# Reshaping a minibinder for a phage tail assembly protein

The target was a phage tail assembly protein.

Target sequence: MALEKFHFEASDGTTLDVHYMMDKLSYKKMRKIRKDYLGDSEAQGDALLEAALDKDELNKVENLSMRDFNAFMSGWSESEDVELGESSK

Starting binder sequence: MTEKDKLHIELSDLLDEMGEKAEEKGPDATRAAEALTLRAMVAGHLDPSEKSLEKRIEAVRKFIKDRLN

A model of the two together, with the target as the first chain:
Amino acid sequence: MALEKFHFEASDGTTLDVHYMMDKLSYKKMRKIRKDYLGDSEAQGDALLEAALDKDELNKVENLSMRDFNAFMSGWSESEDVELGESSK
Amino acid sequence: MTEKDKLHIELSDLLDEMGEKAEEKGPDATRAAEALTLRAMVAGHLDPSEKSLEKRIEAVRKFIKDRLN
């Protein structure tokens, strides 16, 4: 089990210290989420959040500005093993 | 069925193929495929546009071709 956490500080001072997504989600879980919500990228993302965060962490994320949310999600999901190509936000 | 619906199905099928081929190649490939799957799902959440979906499909196809064949 990995001990590292992703540390994020929002522009309003909110801090999040969460386990990396790759440590909380399995391929089987990601596949199930993808299949359950095929064609619904928002629902897939919401399910990923709910699977990877506890209630207090989820509440903090839900109250982030959209700019901070985008930065959090991008950093939290980042992996040095692969790139998705260009920055595509 | 819309064009966007076809692309969602295509991406889902490609992610399945990627996972299966990565398991055959071993644990390093499997971890890379898991990372790309997560990145694709997050990218779709942040940008659900059809253009972004096309780019995600292309990226997964390239990964399979370059890393898993």

Every structure and binding outcome described here was predicted by computer, not measured.

## 1. p.Glu34Ser + p.Arg56Ala

For predicted binding, p.Glu34Ser + p.Arg56Ala was inconsequential, leaving the starting design as the current lead. In the binder's second helix, Ser34 kept the glutamate's contact with target Tyr27 and added target Met22. In the third helix, shortening Arg56 to alanine gave up target Leu84. The gain and loss may have cancelled, or neither mattered much.

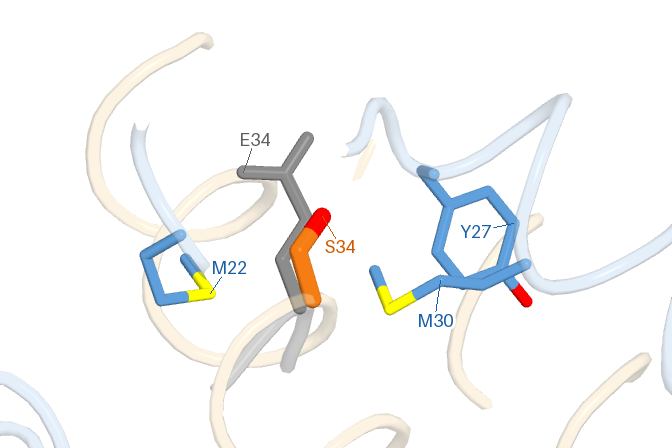
Binder p.Glu34Ser beside target Met22, Tyr27 and Met30, with the old side chain gray, the new one orange and target residues blue. Dashes in these pictures mark polar contacts in a single prediction; the text counts only contacts that most of the models share.

## 2. p.Ile9Tyr + p.Arg31Tyr

With p.Ile9Tyr + p.Arg31Tyr, the target was expected to be held about equally tightly. In the binder's first helix, Tyr9 rested against target Leu38, which isoleucine had only grazed. Binder position 31 traded a salt bridge with target Asp81 for contact with target Met22. The extra nonpolar contact brought no net advantage, and the pair was dropped.

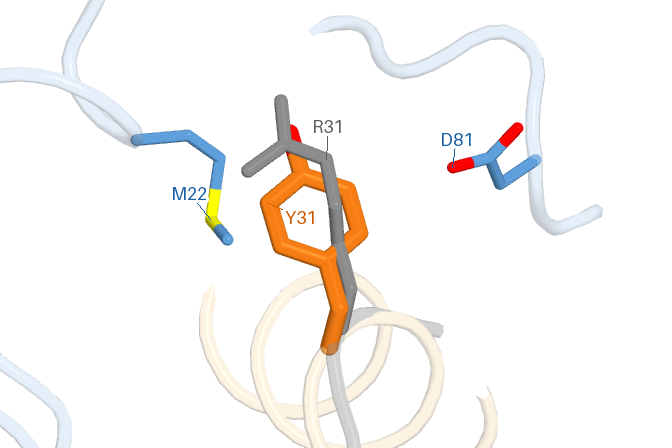
Binder p.Arg31Tyr with target Met22 and Asp81.

## 3. p.Ala32Val

The affinity prediction for p.Ala32Val showed no real departure from the current lead. Alanine in the second helix had brushed target Val82, and valine brushed target Asp81 instead, while binder Leu36 lost touch with target Val82. The larger side chain apparently found no pocket to fill.

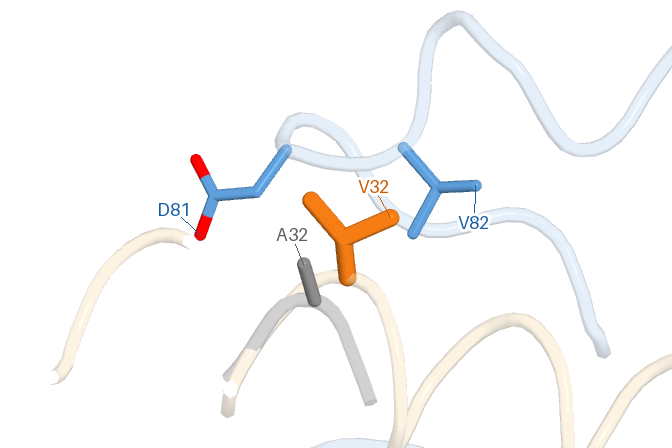
Binder p.Ala32Val with target Asp81 and Val82.

## 4. p.Arg31Ile

For modelled binding, p.Arg31Ile made little difference and was not kept. The salt bridge to target Asp81 disappeared, isoleucine only skimmed target Met22, and binder Leu36 again parted from target Val82. That bridge seemed dispensable, as can happen when water competes for charged groups.

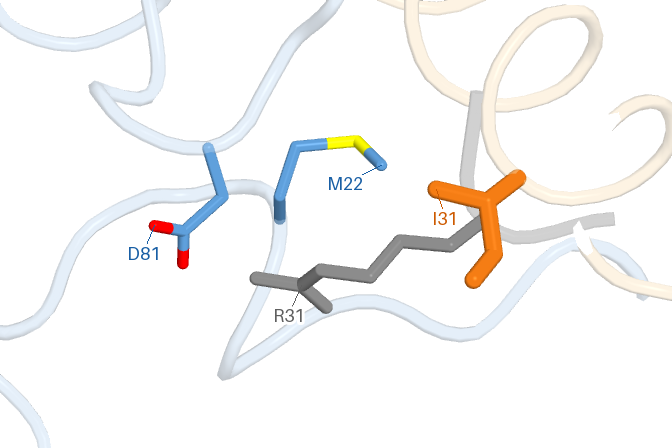
Binder p.Arg31Ile with target Met22 and Asp81.

## 5. p.Leu15Phe + p.Asp47Leu

Adopting p.Leu15Phe + p.Asp47Leu was predicted to weaken the hold on the target. Binder Phe15 preserved leucine's backbone hydrogen bond to target Tyr27 and its contact with target Arg34. Binder position 47, in a loop, had no lasting contact in either form. Elsewhere, binder Met41 lost target Met30, but the contacts did not reveal which replacement was responsible.

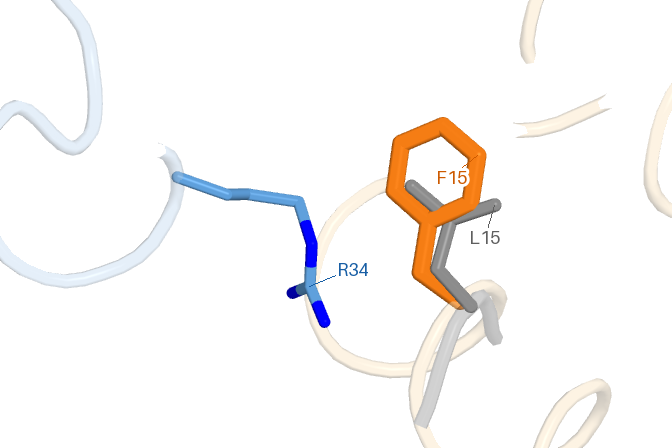
Binder p.Leu15Phe with target Arg34.

## 6. p.Ser12Asp + p.Glu34Asn

Computed affinity for p.Ser12Asp + p.Glu34Asn improved on the starting design, and this variant became the current lead. Binder Ser12 had hydrogen-bonded to target Arg34. Aspartate retained the backbone hydrogen bond, formed salt bridges with target Arg34 and Lys35, and lay against target Lys35 and Leu38.

Binder Asn34 exchanged target Tyr27 for Met22 and Met30, while binder Met41 lost its own contact with that Met30. An acid suits a basic stretch of helix, and a neutral amide may sit more comfortably beside methionines, so either replacement could have contributed.

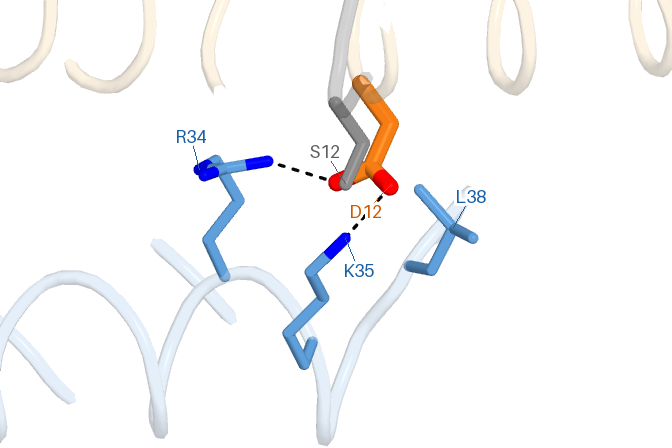
Binder p.Ser12Asp with target Arg34, Lys35 and Leu38.

## 7. p.Asp16His

For predicted binding, p.Asp16His was harmful. Binder Asp16, one helical turn from Asp12, had formed salt bridges with target Arg31, Arg34 and Lys35. Histidine offered a hydrogen bond to target Tyr27 instead, and binder Asp12 lost its backbone hydrogen bond to target Arg34. A mostly neutral ring was probably a poor substitute for a carboxylate facing so much positive charge, even with some packing gained elsewhere.

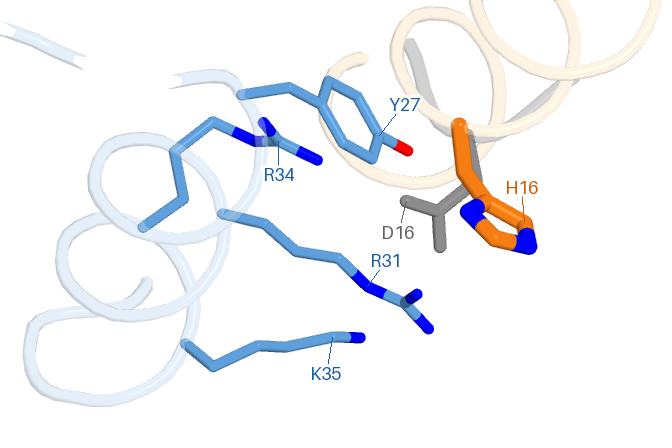
Binder p.Asp16His with target Tyr27, Arg31, Arg34 and Lys35.

## 8. p.Asp12Ile + p.Val42Gln

With p.Asp12Ile + p.Val42Gln, the target was expected to be held far more weakly. The complex could not be modelled reliably, so the new contacts were unknown. Isoleucine removed the charge that had paired with target Arg34 and Lys35. Glutamine put a polar group where binder Val42 had nestled against target Met21, Met73 and Ser77. Either change could plausibly have done the damage.

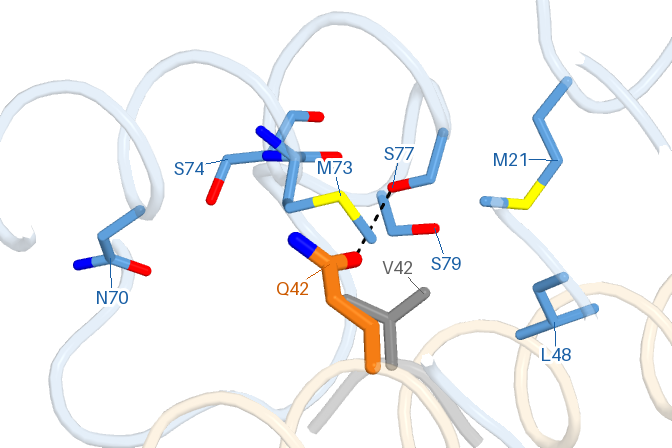
Binder p.Val42Gln with surrounding target residues, including Met21, Met73 and Ser77.

## 9. p.Val42Leu + p.Gly44Ser

The affinity prediction for p.Val42Leu + p.Gly44Ser showed a steep decline from the current lead. Binder Leu42 kept target Met21 and Met73 but swapped Ser77 for Leu48. Binder Ser44, like glycine, scarcely reached target Ser41.

Along the same helix, binder Asn34, Thr37 and Met41 lost contact with target Met22, Met30 and Gln44, respectively. Added bulk may have unseated the helix, although neither replacement was tested alone.

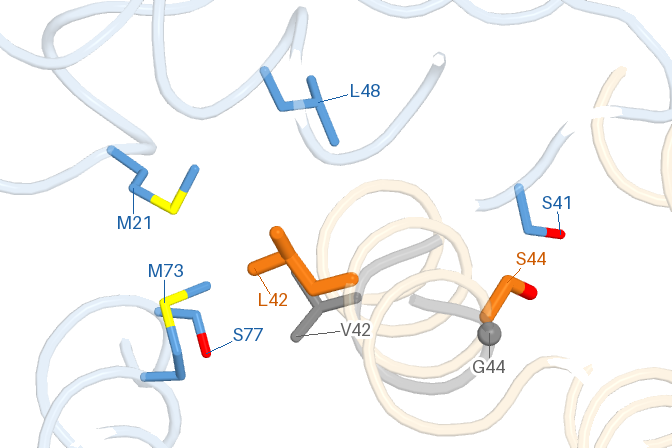
Binder p.Val42Leu + p.Gly44Ser with target Met21, Ser41, Leu48, Met73 and Ser77.

## 10. p.Asp12Glu + p.Asp16Ser

For modelled binding, p.Asp12Glu + p.Asp16Ser was detrimental. Binder Glu12 still paired with target Arg34, but lacked the backbone hydrogen bond and the bridge to target Lys35. Binder Ser16 gave up aspartate's salt bridges for a glancing contact with target Arg34. New contacts along the second helix apparently could not make up for this thinner polar network.

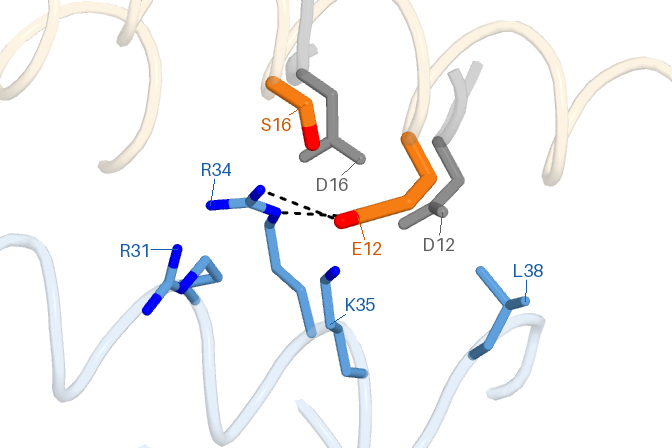
Binder p.Asp12Glu + p.Asp16Ser with target Arg31, Arg34, Lys35 and Leu38.

## 11. p.Asp12Ala

Adopting p.Asp12Ala was predicted to loosen the hold on the target greatly. Aspartate's salt bridges and backbone hydrogen bond vanished, leaving faint contact with target Arg34 and Leu38. Binder Asn34 and Thr37 also came away from target Met30. This single replacement isolated position 12 and suggested that it needed a polar group able to engage the target's basic side chains.

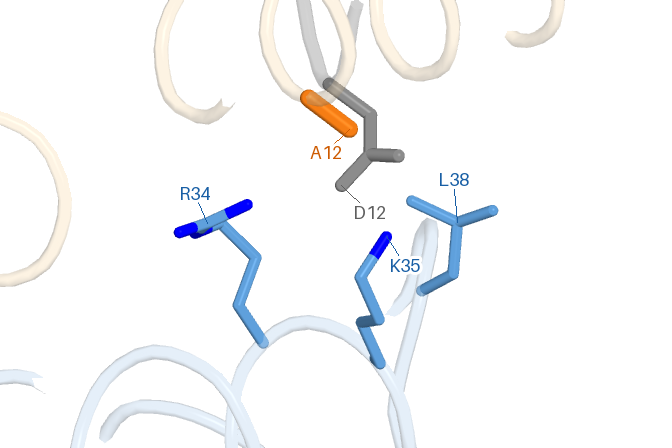
Binder p.Asp12Ala with target Arg34, Lys35 and Leu38.

## 12. p.His45Ala

Computed affinity for p.His45Ala rose above that of the current lead, and the replacement was carried forward. Late in the second helix, histidine had leaned on target Glu42, Gly45 and Phe69 and hydrogen-bonded to target Asp46. Alanine only grazed target Ser41, Glu42 and Gly45.

The contacts alone did not explain the gain. Perhaps the ring had been crowded, or stripping water from it cost more than its interactions repaid.

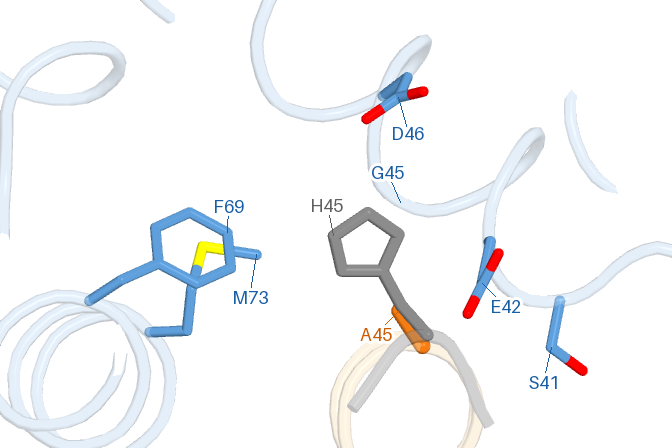
Binder p.His45Ala with nearby target residues, including Glu42, Gly45, Asp46 and Phe69.

## 13. p.Asp12Trp + p.Gly44His

For predicted binding, p.Asp12Trp + p.Gly44His was severely harmful, and no trustworthy arrangement of the complex emerged. Tryptophan could not supply aspartate's salt bridges to target Arg34 and Lys35, while histidine added a ring where glycine had just reached target Ser41. Lost polar bonds and crowding were both possible causes.

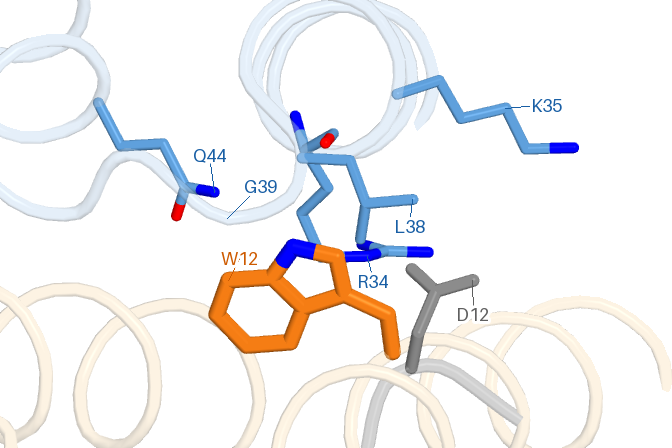
Binder p.Asp12Trp with target Arg34, Lys35, Leu38, Gly39 and Gln44.

## 14. p.Gly19His + p.Phe63Leu

With p.Gly19His + p.Phe63Leu, the target was expected to be held more tightly, and both replacements joined the current lead. Gly19, in the binder's first helix, had made no consistent contact, whereas histidine reached target Tyr27. In the third helix, Phe63 had touched target Val82, and leucine settled against target Leu84 instead.

Binder Arg31 also gained a salt bridge with target Glu80, and binder Asn34 picked up target Tyr27. Better packing at either site, or a steadier helix without glycine, might have accounted for the gain.

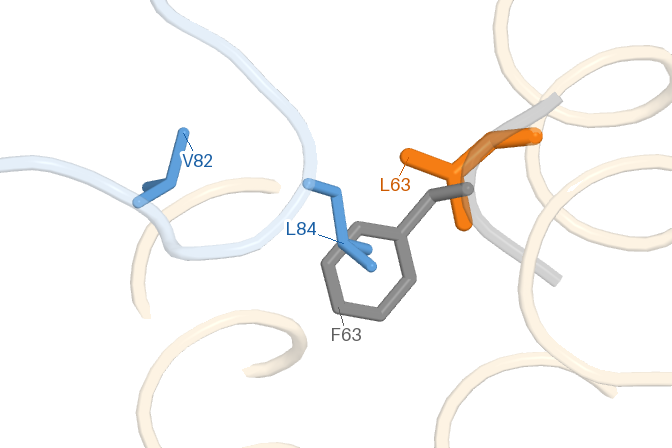
Binder p.Phe63Leu with target Val82 and Leu84.

## 15. p.Asp12Ser + p.Arg67Tyr

The affinity prediction for p.Asp12Ser + p.Arg67Tyr was about level with the current lead, which stayed in place. Binder Ser12 kept the backbone hydrogen bond and replaced the salt bridges to target Arg34 and Lys35 with hydrogen bonds. Binder Tyr67 lost arginine's contact with target Leu84, including a hydrogen bond to its backbone.

Set beside the alanine variant, this suggested that hydrogen bonding at position 12 could suffice without a charge, though the accompanying replacement left some doubt.

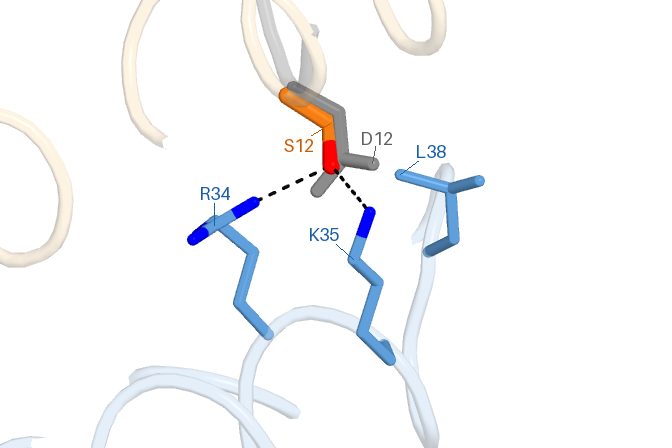
Binder p.Asp12Ser with target Arg34, Lys35 and Leu38.

## 16. p.Ser52Asn

For modelled binding, p.Ser52Asn was inconsequential and was not retained. Neither side chain at this third-helix position made lasting contact with the target, so exchanging one small polar residue for another probably left the interface undisturbed.

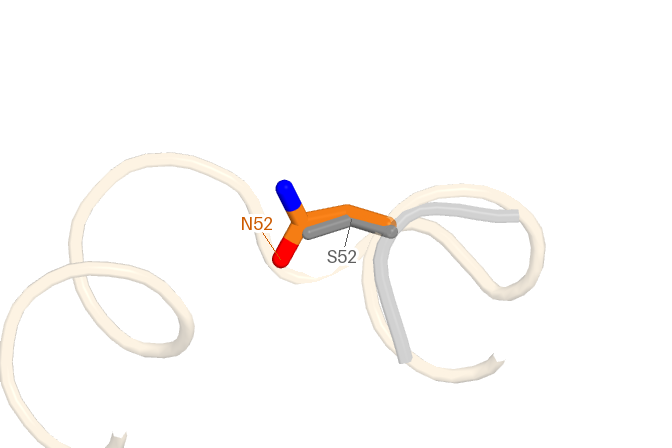
Binder p.Ser52Asn, with no target residue near enough to draw.

## 17. p.Arg31Phe + p.Leu36Ile

Adopting p.Arg31Phe + p.Leu36Ile was predicted to leave the hold on the target much the same. Binder Phe31 lost the salt bridge to target Glu80 but stayed against that residue and reached target Met22. Binder Ile36 kept target Val82 while releasing Leu84, and binder Arg39 lost target Glu78. Position 31 again appeared tolerant, and the pair was set aside.

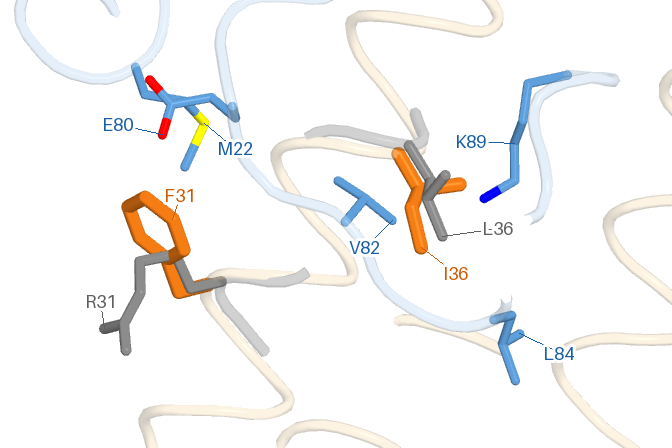
Binder p.Arg31Phe + p.Leu36Ile with target Met22, Glu80, Val82, Leu84 and Lys89.

## 18. p.Thr37Ile

Computed affinity for p.Thr37Ile hardly departed from that of the current lead. In the second helix, threonine had touched target Met30, whereas isoleucine met target Tyr27. Binder Asp16 gained a hydrogen bond to that tyrosine and binder Leu38 reached target Leu48, but binder Arg31 no longer lay against target Glu80. The contacts seemed to have been redistributed without net benefit.

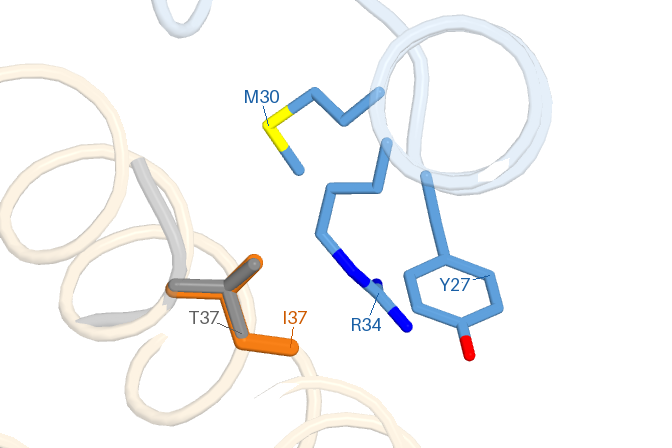
Binder p.Thr37Ile with target Tyr27, Met30 and Arg34.

## The final design and what the target wants

The best design was variant 14, carrying p.Ser12Asp + p.Gly19His + p.Glu34Asn + p.His45Ala + p.Phe63Leu. It was predicted to bind far better than the starting design, with a confidently modelled interface.

Final binder sequence: MTEKDKLHIELDDLLDEMHEKAEEKGPDATRAANALTLRAMVAGALDPSEKSLEKRIEAVRKLIKDRLN

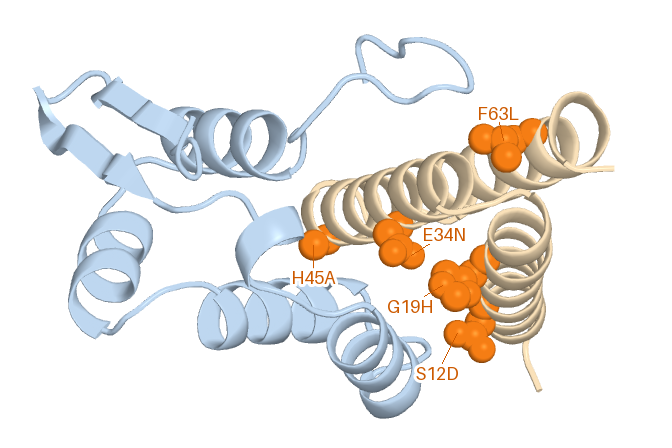
The whole final complex, with the target pale blue, the binder pale orange and side chains that differ from the start as orange spheres.

On the binder's first helix, the predictions favored short polar side chains facing target Arg31, Arg34 and Lys35. That meant aspartate at position 16, and aspartate or possibly serine at position 12. Binder His19 against target Tyr27 and binder Leu63 against target Leu84 were favored as a pair.

The second helix supplied the nonpolar center of the modelled interface. Binder Leu38, Met41, Val42 and Leu46 covered a surface that included target Met21, Met22, Met30, Phe69 and Met73, with binder Asn34 alongside. The predictions favored compact residues near the end of this helix: alanine at 45 and, on evidence from paired replacements only, valine at 42 and glycine at 44. Binder positions 31, 32, 37 and 52 tolerated the changes tried.

The predictions argued most directly against alanine at binder position 12 and histidine at 16. Variants with large nonpolar residues at 12, extra bulk at 42 and 44, or Phe15 together with Leu47 were also disfavored. Overall, they favored keeping the polar network on the target's basic patch intact while fitting modestly sized side chains against its methionine-rich surface.